# A nanobody against the ribonuclease VapC

The target is the bacterial ribonuclease VapC, or possibly one domain of it: MSEVVLDASALLAVFNGEPGSDRVIEALPEAVISAVNLAEVATKLQERGMPDDRIRANIEALELTVIPLEMGLAIDTGLLRAATRSAGLSLGDRACLALAGSLGATAVTTDRAWQDLDIGIAIELAR

The starting binder is a 113-residue nanobody (VHH): DVQLVESGGGLVQPGGSLRLSCAASESISRFAMMAWYRQGPGEQRELVAVITVEDKTHYADSVKGRFTISRDNAKNMVYLLMSNLRPEDTAVYYCNRNGREPWGQGTQVTVSS

The predicted pose of the binder on its target:
Amino acid sequence: MSEVVLDASALLAVFNGEPGSDRVIEALPEAVISAVNLAEVATKLQERGMPDDRIRANIEALELTVIPLEMGLAIDTGLLRAATRSAGLSLGDRACLALAGSLGATAVTTDRAWQDLDIGIAIELAR
Amino acid sequence: DVQLVESGGGLVQPGGSLRLSCAASESISRFAMMAWYRQGPGEQRELVAVITVEDKTHYADSVKGRFTISRDNAKNMVYLLMSNLRPEDTAVYYCNRNGREPWGQGTQVTVSS
């Protein structure tokens, strides 16, 4: 399965030039993102001072497939709380994982806390 | 479909310099990132340098400190300035947007005494 799901941290690594960005760039043609994680990326870029029109343009320029959080995914996102409690994952992190699980895809993140999860979803650390 | 045309390759001695150019058929500011890749004989294509639309740059460890990626949005050009070239830099160099198809023909760089 070549399809991957990016969490917000992975996509932000590209915008910020952080470690792991080369892996995300390599995966970009095969990558999808939850609309929830995209909202987080937009928020983080705004907090860092990027003007709203540039945020919109930069996100559109990625040509990513964005997956809405429909009812089934929303429920799955909520239900991941129990299995991920010890890792402290946000709602957005769980949306990424739920999407990866639904697609049989690998979730790509820069957050080391995901490495300890044993939840039946493939996880790759972009470093 | 965007068309990317690479140029500026050639034969150069070790320690030498070259500047590669990439001409794009569409505005390069439309893409989140522009990148240079290279492929040596019998090798897989590897990422060399990236420049984002916000001018953040990233380099492969093997070229860091020797290569500089830059862009000129007005001319619709991306550049790779290569300095202190080594024989292991010998490859076909490709310009690309967002890591996606299509790939251009590339430009050959050969570093040899």
């Amino acid at each position: 399965m070549s399809e991957v799901v990016l969490d917000a941290s992975a996509l932000l690594a590209v915008f910020n030039g952080e470690p792991g960005s080369d892996r995300v760039i390599e995966a970009l043609p095969e990558a999808v993102i939850s609309a929830v994680n995209l909202a987080e990326v937009a928020t983080k870029l705004q907090e860092r001072g990027m003007p709203d029109d540039r945020i919109r343009a930069n996100i559109e320029a990625l040509e990513l497939t964005v997956i809405p959080l429909e009812m089934g995914l929303a429920i799955d996102t909520g239900l991941l709380r129990a299995a991920t409690r010890s890792a402290g994952l946000s709602l957005g992190d769980r949306a990424c994982l739920a999407l990866a699980g639904s697609l049989g895809a690998t979730a790509v993140t820069t957050d080391r806390a995901w490495q300890d999860l044993d939840i039946g979803i493939a996880i790759e650390l972009a470093r | 479909d965007v068309q990317l045309v690479e140029s500026g390759g050639g034969l150069v001695q070790p320690g030498g310099s070259l500047r590669l150019s990439c001409a794009a058929s569409e505005s390069i500011s439309r893409f989140a990132m522009m990148a240079w890749y290279r492929q040596g004989p019998g090798e897989q294509r590897e990422l060399v340098a990236v420049i984002t639309v916000e001018d953040k740059t990233h380099y492969a460890d093997s070229v860091k400190g020797r290569f500089t990626i830059s862009r000129d949005n007005a001319k619709n050009m991306v550049y790779l300035l290569m300095s202190n070239l080594r024989p292991e830099d010998t490859a076909v160099y490709y310009c690309n947007r967002n890591g996606r198809e299509p790939w251009g023909q590339g430009t050959q760089v050969t570093v040899s005494s």

Both chains are numbered sequentially, so nanobody positions follow no antibody scheme. The site on VapC is mostly helical. It includes a nonpolar patch at V14, I25 and L28, a stretch running from R54 through N58 to L62, and nearby loop residues such as P29, M50 and E63. The nanobody meets it with all three CDR loops and framework residue L47.

All structures here are generated by a model, and all effects on binding are predicted from those structures, not measured. Each variant is built on the best design so far, the incumbent, and compared with it.

## CDR3 and the target's E63

Checked computationally, R100K looks like a step down in binding. In the starting design, R100 of CDR3 forms a salt bridge with the target's E63, rests against P29 and E63, and hydrogen-bonds to the backbone of L28, L62 and E63. The lysine variant has no reliable docked structure. Lysine keeps the charge, so the likely loss is arginine's flat guanidinium group, which can donate hydrogen bonds in several directions.

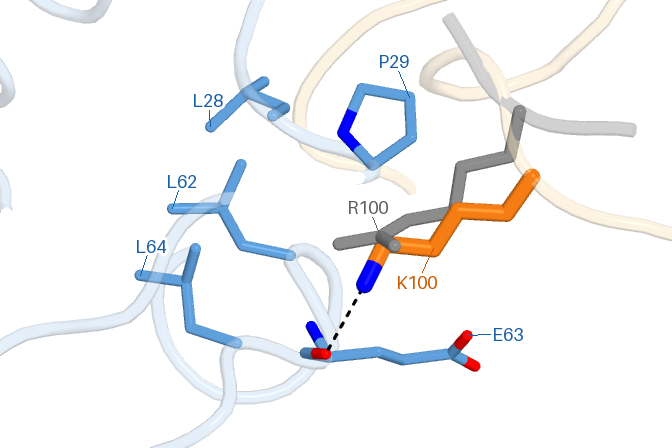
R100K, with the old side chain in gray, the new one in orange, and target residues including L28, P29, L62 and E63 in blue. These views use one predicted model apiece and draw its polar contacts as dashes; the text goes by what most predictions agree on, which may be fewer bonds.

The N98T change is predicted to hurt. The binder's N98 lies against the target's L28 and hydrogen-bonds to E63 and the backbone of A61. With threonine, the model cannot place the nanobody with confidence. A shorter, branched side chain may be unable to reach the same partners.

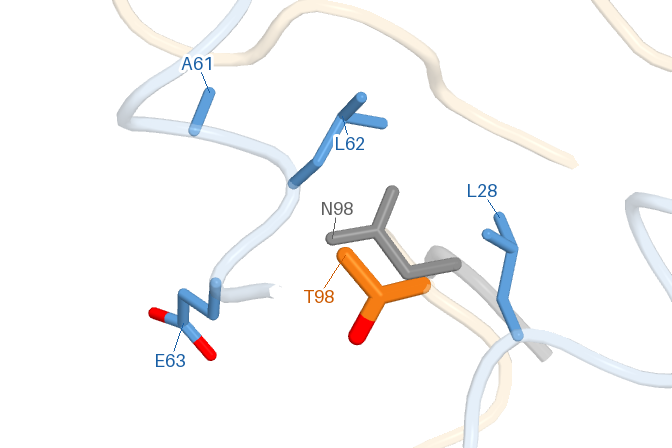
N98T beside the target's L28, A61, L62 and E63.

With R30P/T52V/R100A, predicted binding comes out weaker than for the incumbent. The binder's R30 and T52 only graze the target, at A61 and V14 respectively, while alanine at 100 removes the group that bonds to E63. That is a plausible cause, but the complex is too uncertain to inspect and the three mutations cannot be separated.

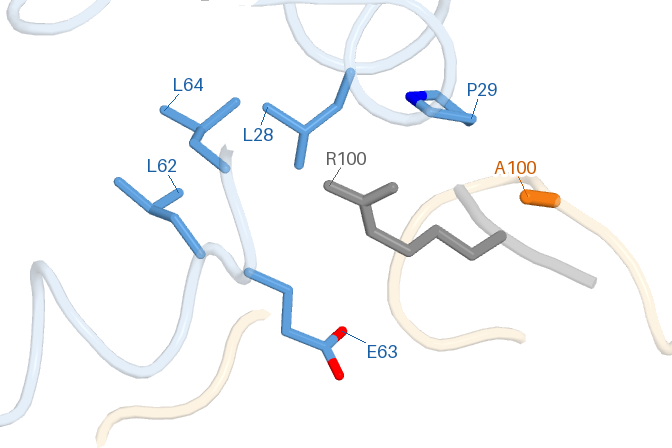
R100A, laid onto the earlier design's pose, with the target's L28, P29, L62 and E63.

For R97K, the model reports impaired binding. R97 of CDR3 also forms a salt bridge with the target's E63, and no dependable pose emerges with lysine. As at position 100, positive charge alone appears insufficient, and arginine's reach and geometry probably matter. The starting design remains the incumbent.

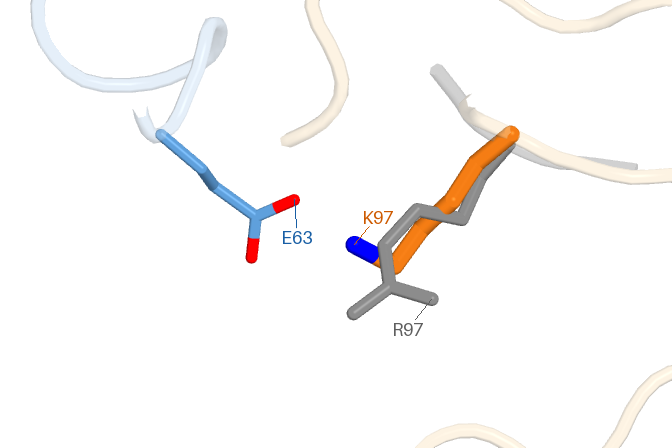
R97K near the target's E63.

## CDR1 and the patch around the target's I25

With R30N/M33F/K56V, the modelled association with the target improves. The binder's M33 packs against the target's V14 and I25, whereas F33 covers I25 and L28. Position 30 still only brushes the target's A61, and position 56 lightly touches F15 and N16, now with G17 as well. A rigid aromatic ring suits an aliphatic patch, but its contribution is not isolated here. All three mutations are carried forward.

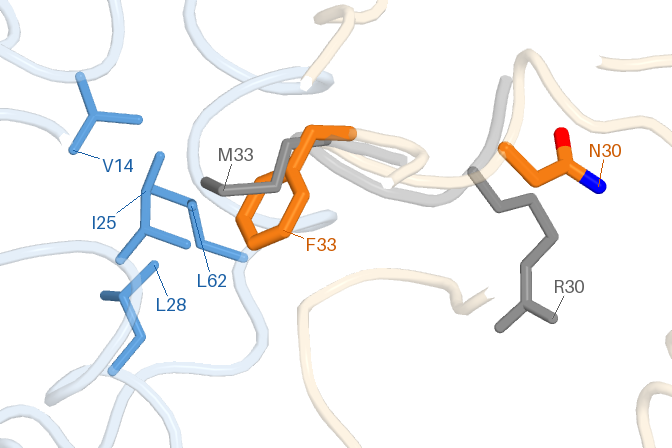
M33F and R30N, with the target's V14, I25, L28 and L62.

With F31V/F33L/R97F in place, predicted binding is weaker than for the new incumbent. The binder's F31 has only a glancing contact with the target's A61, but the other mutations remove the ring on I25 and L28 and a salt bridge to E63. Either loss could matter, and the predicted arrangement is too uncertain to apportion the effect.

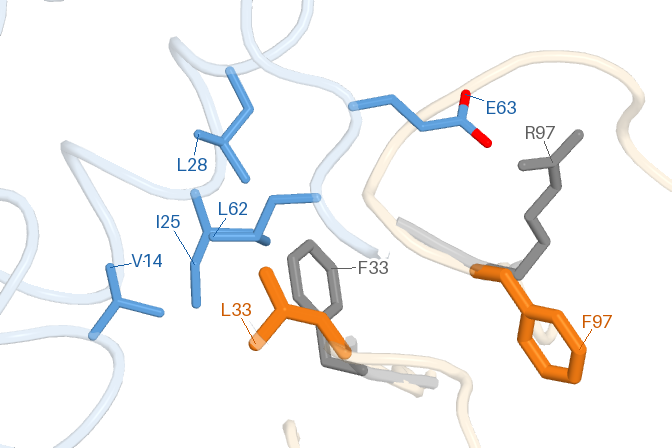
F33L and R97F, with the target's V14, I25, L28, L62 and E63.

Tested computationally, F33N looks like a large setback, and the nanobody finds no convincing position. Asparagine puts a small polar amide where the ring meets the target's I25 and L28. Those side chains offer no hydrogen bonds, so the amide would presumably shed water without compensation.

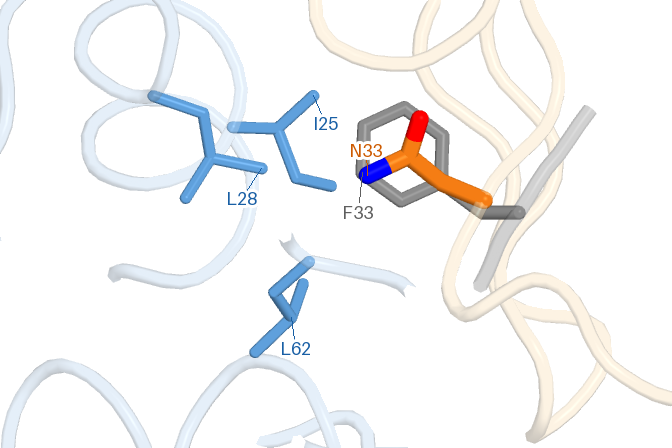
F33N facing the target's I25, L28 and L62.

The A32D/R97Y/N98Y change is predicted to hurt badly. In the incumbent, A32 nestles against the target's A61 and L62, R97 pairs with E63, and N98 bonds to the A61 backbone. The variant brings a charge to a nonpolar contact and replaces both CDR3 residues with bulky rings. It yields no trustworthy complex, and no single mutation can be blamed.

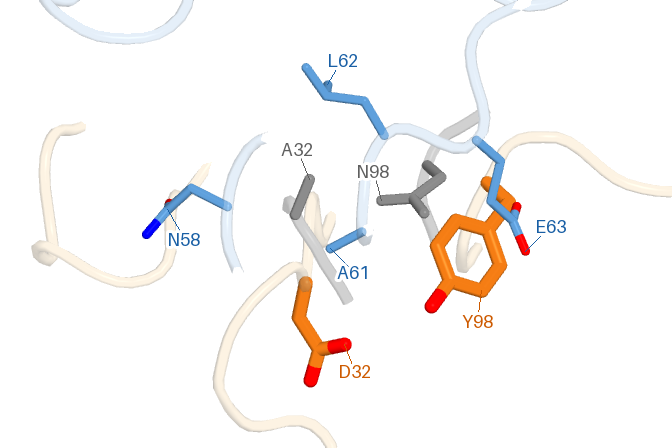
N98Y and A32D, laid onto the earlier design's pose, with the target's N58, A61, L62 and E63.

## Around the target's N58, I25 and P29

With V53S, computed binding comes out stronger than for the incumbent. V53 of CDR2 hardly reaches the target's N58, whereas serine forms a hydrogen bond with it. A hydroxyl is a natural partner for an amide, which may explain the gain even though the binder's R100 loses its packing against E63. S53 is kept.

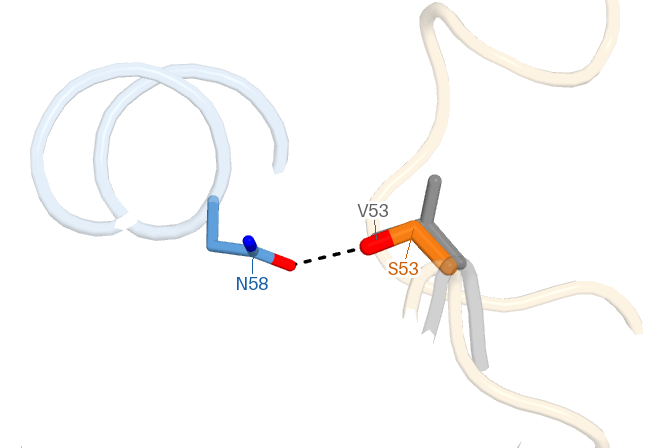
V53S beside the target's N58.

For G99K, the model reports severely impaired binding. G99 of CDR3 makes only faint contact with the target's P29, and the lysine variant cannot be docked with any certainty. The contacts leave the result unexplained, although another positive charge between the binder's R97 and R100 might disturb the loop.

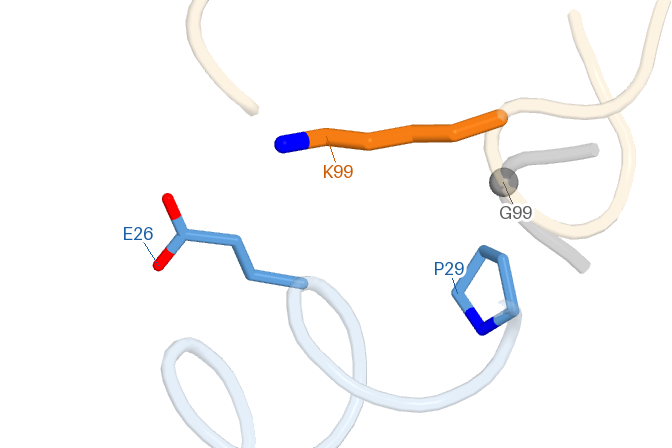
G99K, laid onto the earlier design's pose, with the target's E26 and P29.

With F33I, the modelled association deteriorates sharply. Isoleucine keeps the contact with the target's I25 but misses L28. The neighbours shift too: the binder's A32 moves from the target's A61 to N58, R97 replaces N98 in bonding to the A61 backbone, and E54 loses its hydrogen bond to N58. The binder's R71 also comes close to the target's like-charged R54. Hydrophobicity alone seems insufficient at position 33, where the breadth of the ring may set how the nanobody sits.

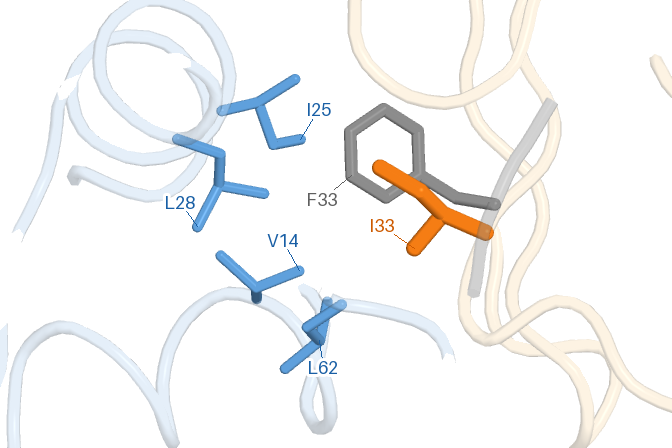
F33I with the target's V14, I25, L28 and L62.

With G99Y in place, predicted binding is about the same as for the incumbent. Tyrosine lies across the target's I25, E26 and P29, a far broader contact than glycine makes, yet brings no net gain. Since a large ring is tolerated, bulk alone is unlikely to explain the lysine result. G99 stays.

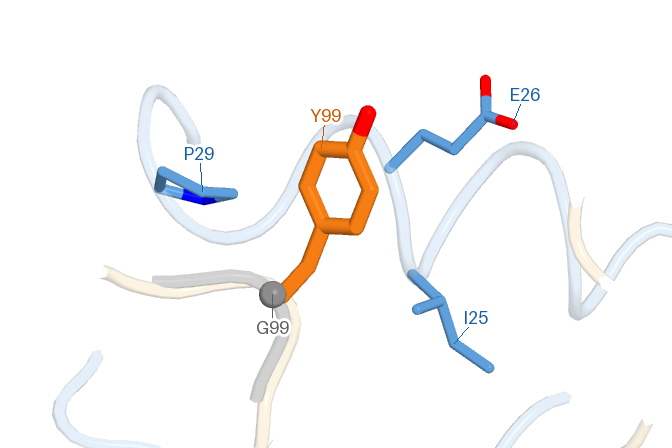
G99Y against the target's I25, E26 and P29.

## CDR2, CDR1 and the target's F15, R48 and R54

Checked computationally, V56Y looks like a large step up in binding. Both valine and tyrosine pack against the target's N16, so the local contact says little about why. The visible gains are in CDR1, where the backbones of S29 and N30 form hydrogen bonds to the target's N58, and N30 settles against A57. Meanwhile the binder's A32 leaves A61, E54 loses its bond to N58, and R100 leaves P29. The larger side chain may favor a slightly different seating of the whole nanobody. Y56 joins the incumbent.

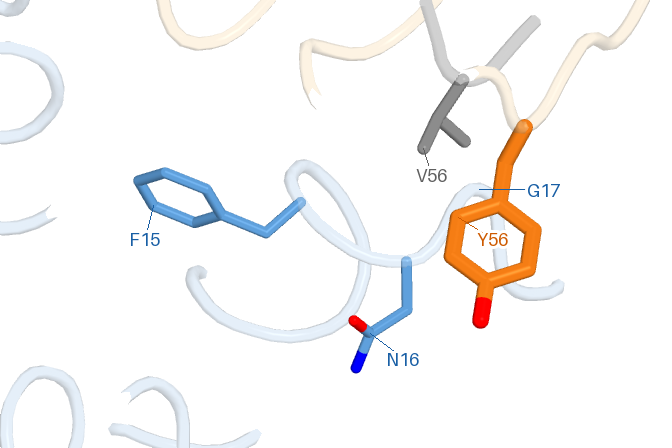
V56Y beside the target's F15, N16 and G17.

The E54F change is predicted to help. The binder's E54 touches the target's M50 and forms a salt bridge with R54. Phenylalanine gives up that bridge and packs among the target's F15, L45, M50 and R48, whose side chain has a long nonpolar stem. Burying a ring there is probably worth more than the ion pair. The binder's Y56 also gains a hydrogen bond to R48, and the A32 backbone bonds to the target's N58 as N30 and S53 let go of it. F54 is carried forward.

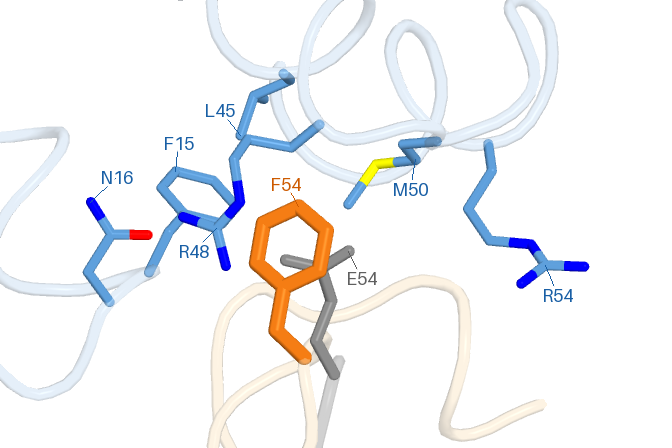
E54F among the target's F15, L45, R48, M50 and R54.

With S29W, computed binding comes out about equal to the incumbent's. The binder's S29 already rests on the target's R54 and bonds to N58 through its backbone. Tryptophan preserves both contacts and adds a backbone hydrogen bond to R54. Because these bonds use the main chain, the side chain may matter little. S29 is retained.

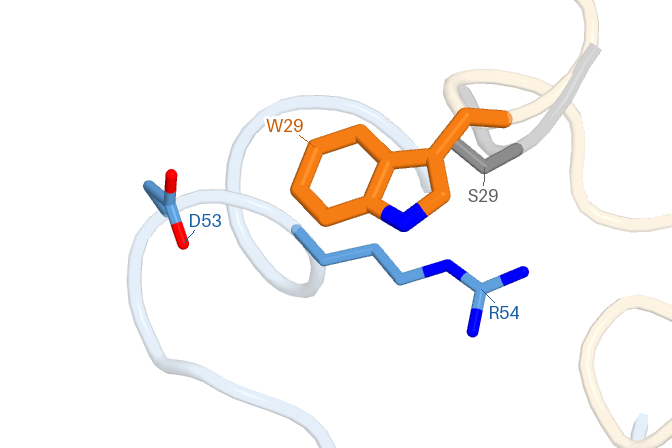
S29W near the target's D53 and R54.

## The target's surface from V14 to L28, and around R48

For F33L, now on its own, the model reports greatly impaired binding. In this incumbent F33 spans the target's V14, I25 and L28, whereas leucine reaches only I25. The binder's L47 and H58 lose their contacts with the target's D22, and R100 loses its salt bridge to E63. New contacts, from the binder's S53 to N58 and from its Y56 and H58 to G17, do not compensate. As with isoleucine, incomplete coverage of the patch seems to unsettle distant parts of the interface.

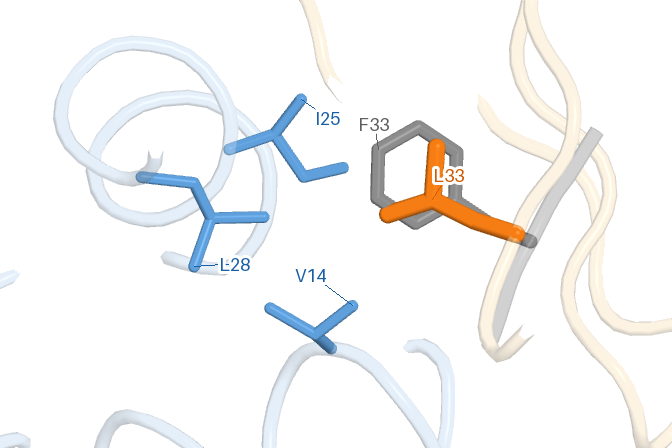
F33L with the target's V14, I25 and L28.

With Y56K, the modelled association holds at about the same level. Lysine, the starting residue here, still packs on the target's N16, but trades tyrosine's hydrogen bond to R48 for a close approach of like charges. The contacts do not explain why this is tolerated. Length may count for more than aromaticity, although valine was compared before F54 was present. Y56 remains.

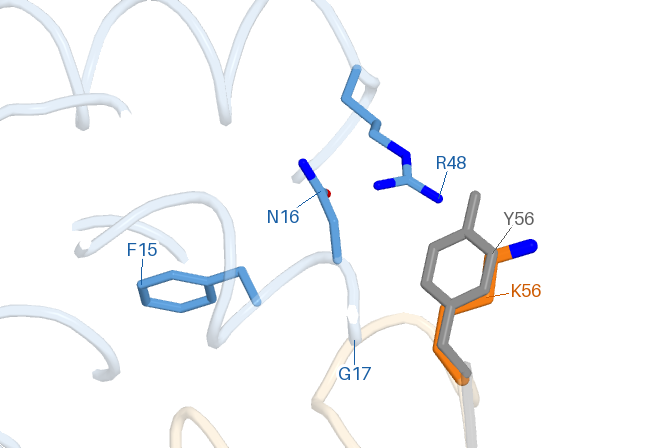
Y56K with the target's F15, N16, G17 and R48.

With T52Y in place, predicted binding is far weaker than for the incumbent. T52 of CDR2 sits against the target's F15 and hydrogen-bonds to its backbone. Tyrosine instead reaches V14, G17, S21 and I25, and bonds to S21. The binder's H58 loses its hydrogen bonds to the target's S21 and D22, and A32 comes off L62. The ring appears to gain its contacts by displacing better ones.

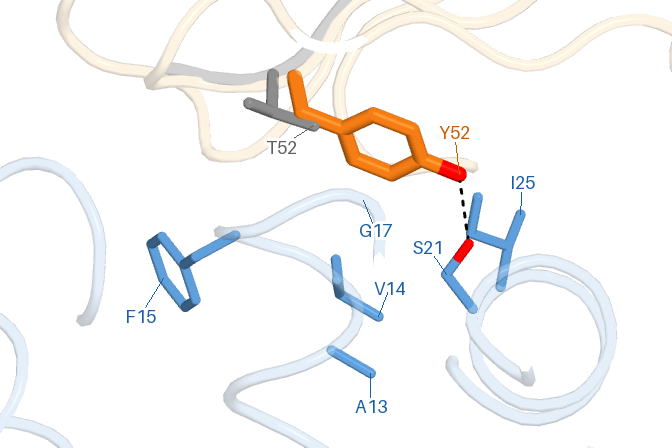
T52Y among the target's V14, F15, G17, S21 and I25.

Tested computationally, F54S looks like a large step down. Serine hydrogen-bonds to the target's R54 but abandons the packing on F15, L45, R48 and M50. The binder's S53 regains its bond to the target's N58, while its H58 loses the bond to D22 and R100 loses the salt bridge to E63. Glutamate and serine both fare worse than phenylalanine here, which suggests that nonpolar burial is what this position contributes.

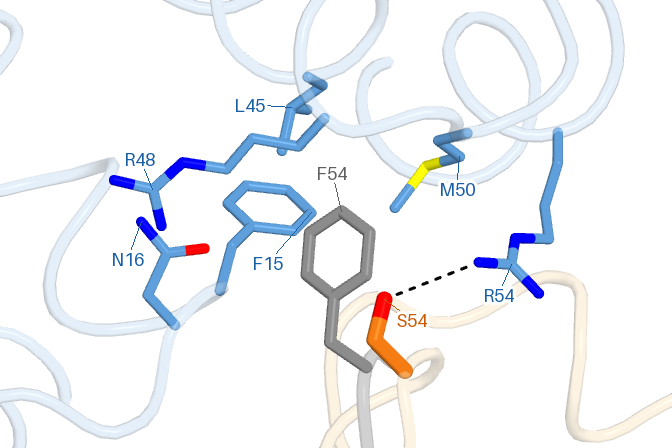
F54S with the target's F15, L45, R48, M50 and R54.

## The complete interface

The best design overall carries R30N/M33F/V53S/E54F/K56Y: DVQLVESGGGLVQPGGSLRLSCAASESISNFAFMAWYRQGPGEQRELVAVITSFDYTHYADSVKGRFTISRDNAKNMVYLLMSNLRPEDTAVYYCNRNGREPWGQGTQVTVSS

It is predicted to bind far better than the starting nanobody, and its interface is modelled with confidence.

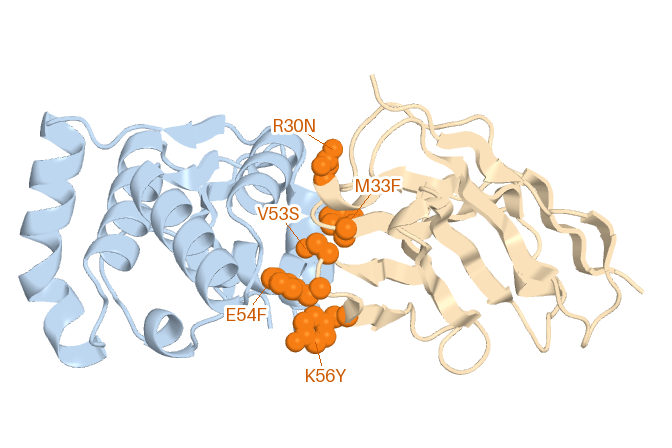
The whole final complex, with the target in pale blue, the binder in pale orange, and the side chains that differ from the start as orange spheres.

The predictions favor a binder with two aromatic anchors. F33 covers the target's V14, I25 and L28, and smaller aliphatic or polar replacements fare much worse. F54 packs among the target's F15, L45, R48 and M50, where a ring is preferred to a salt bridge or a hydroxyl.

Around these anchors, the model favors specific polar contacts. Arginines at binder positions 97 and 100 pair with the target's E63, and N98 bonds to the backbone of A61. A compact T52 bonds to the target's F15 backbone and seems to leave room for the binder's H58 to reach S21 and D22. The CDR1 backbone at S29 and A32 engages the target's N58. Serine is preferred to valine at binder position 53, although its hydrogen bond is absent from the final model. At position 56, beside the target's N16, tyrosine does much better than valine, and lysine about matches tyrosine in the final design.

The predictions argue against lysine at binder positions 97, 99 and 100, threonine at 98, tyrosine at 52, and loss of either anchoring ring. Extra bulk at 29 or 99 brings no computed benefit, so an added contact is best judged by what it does to the rest of the interface.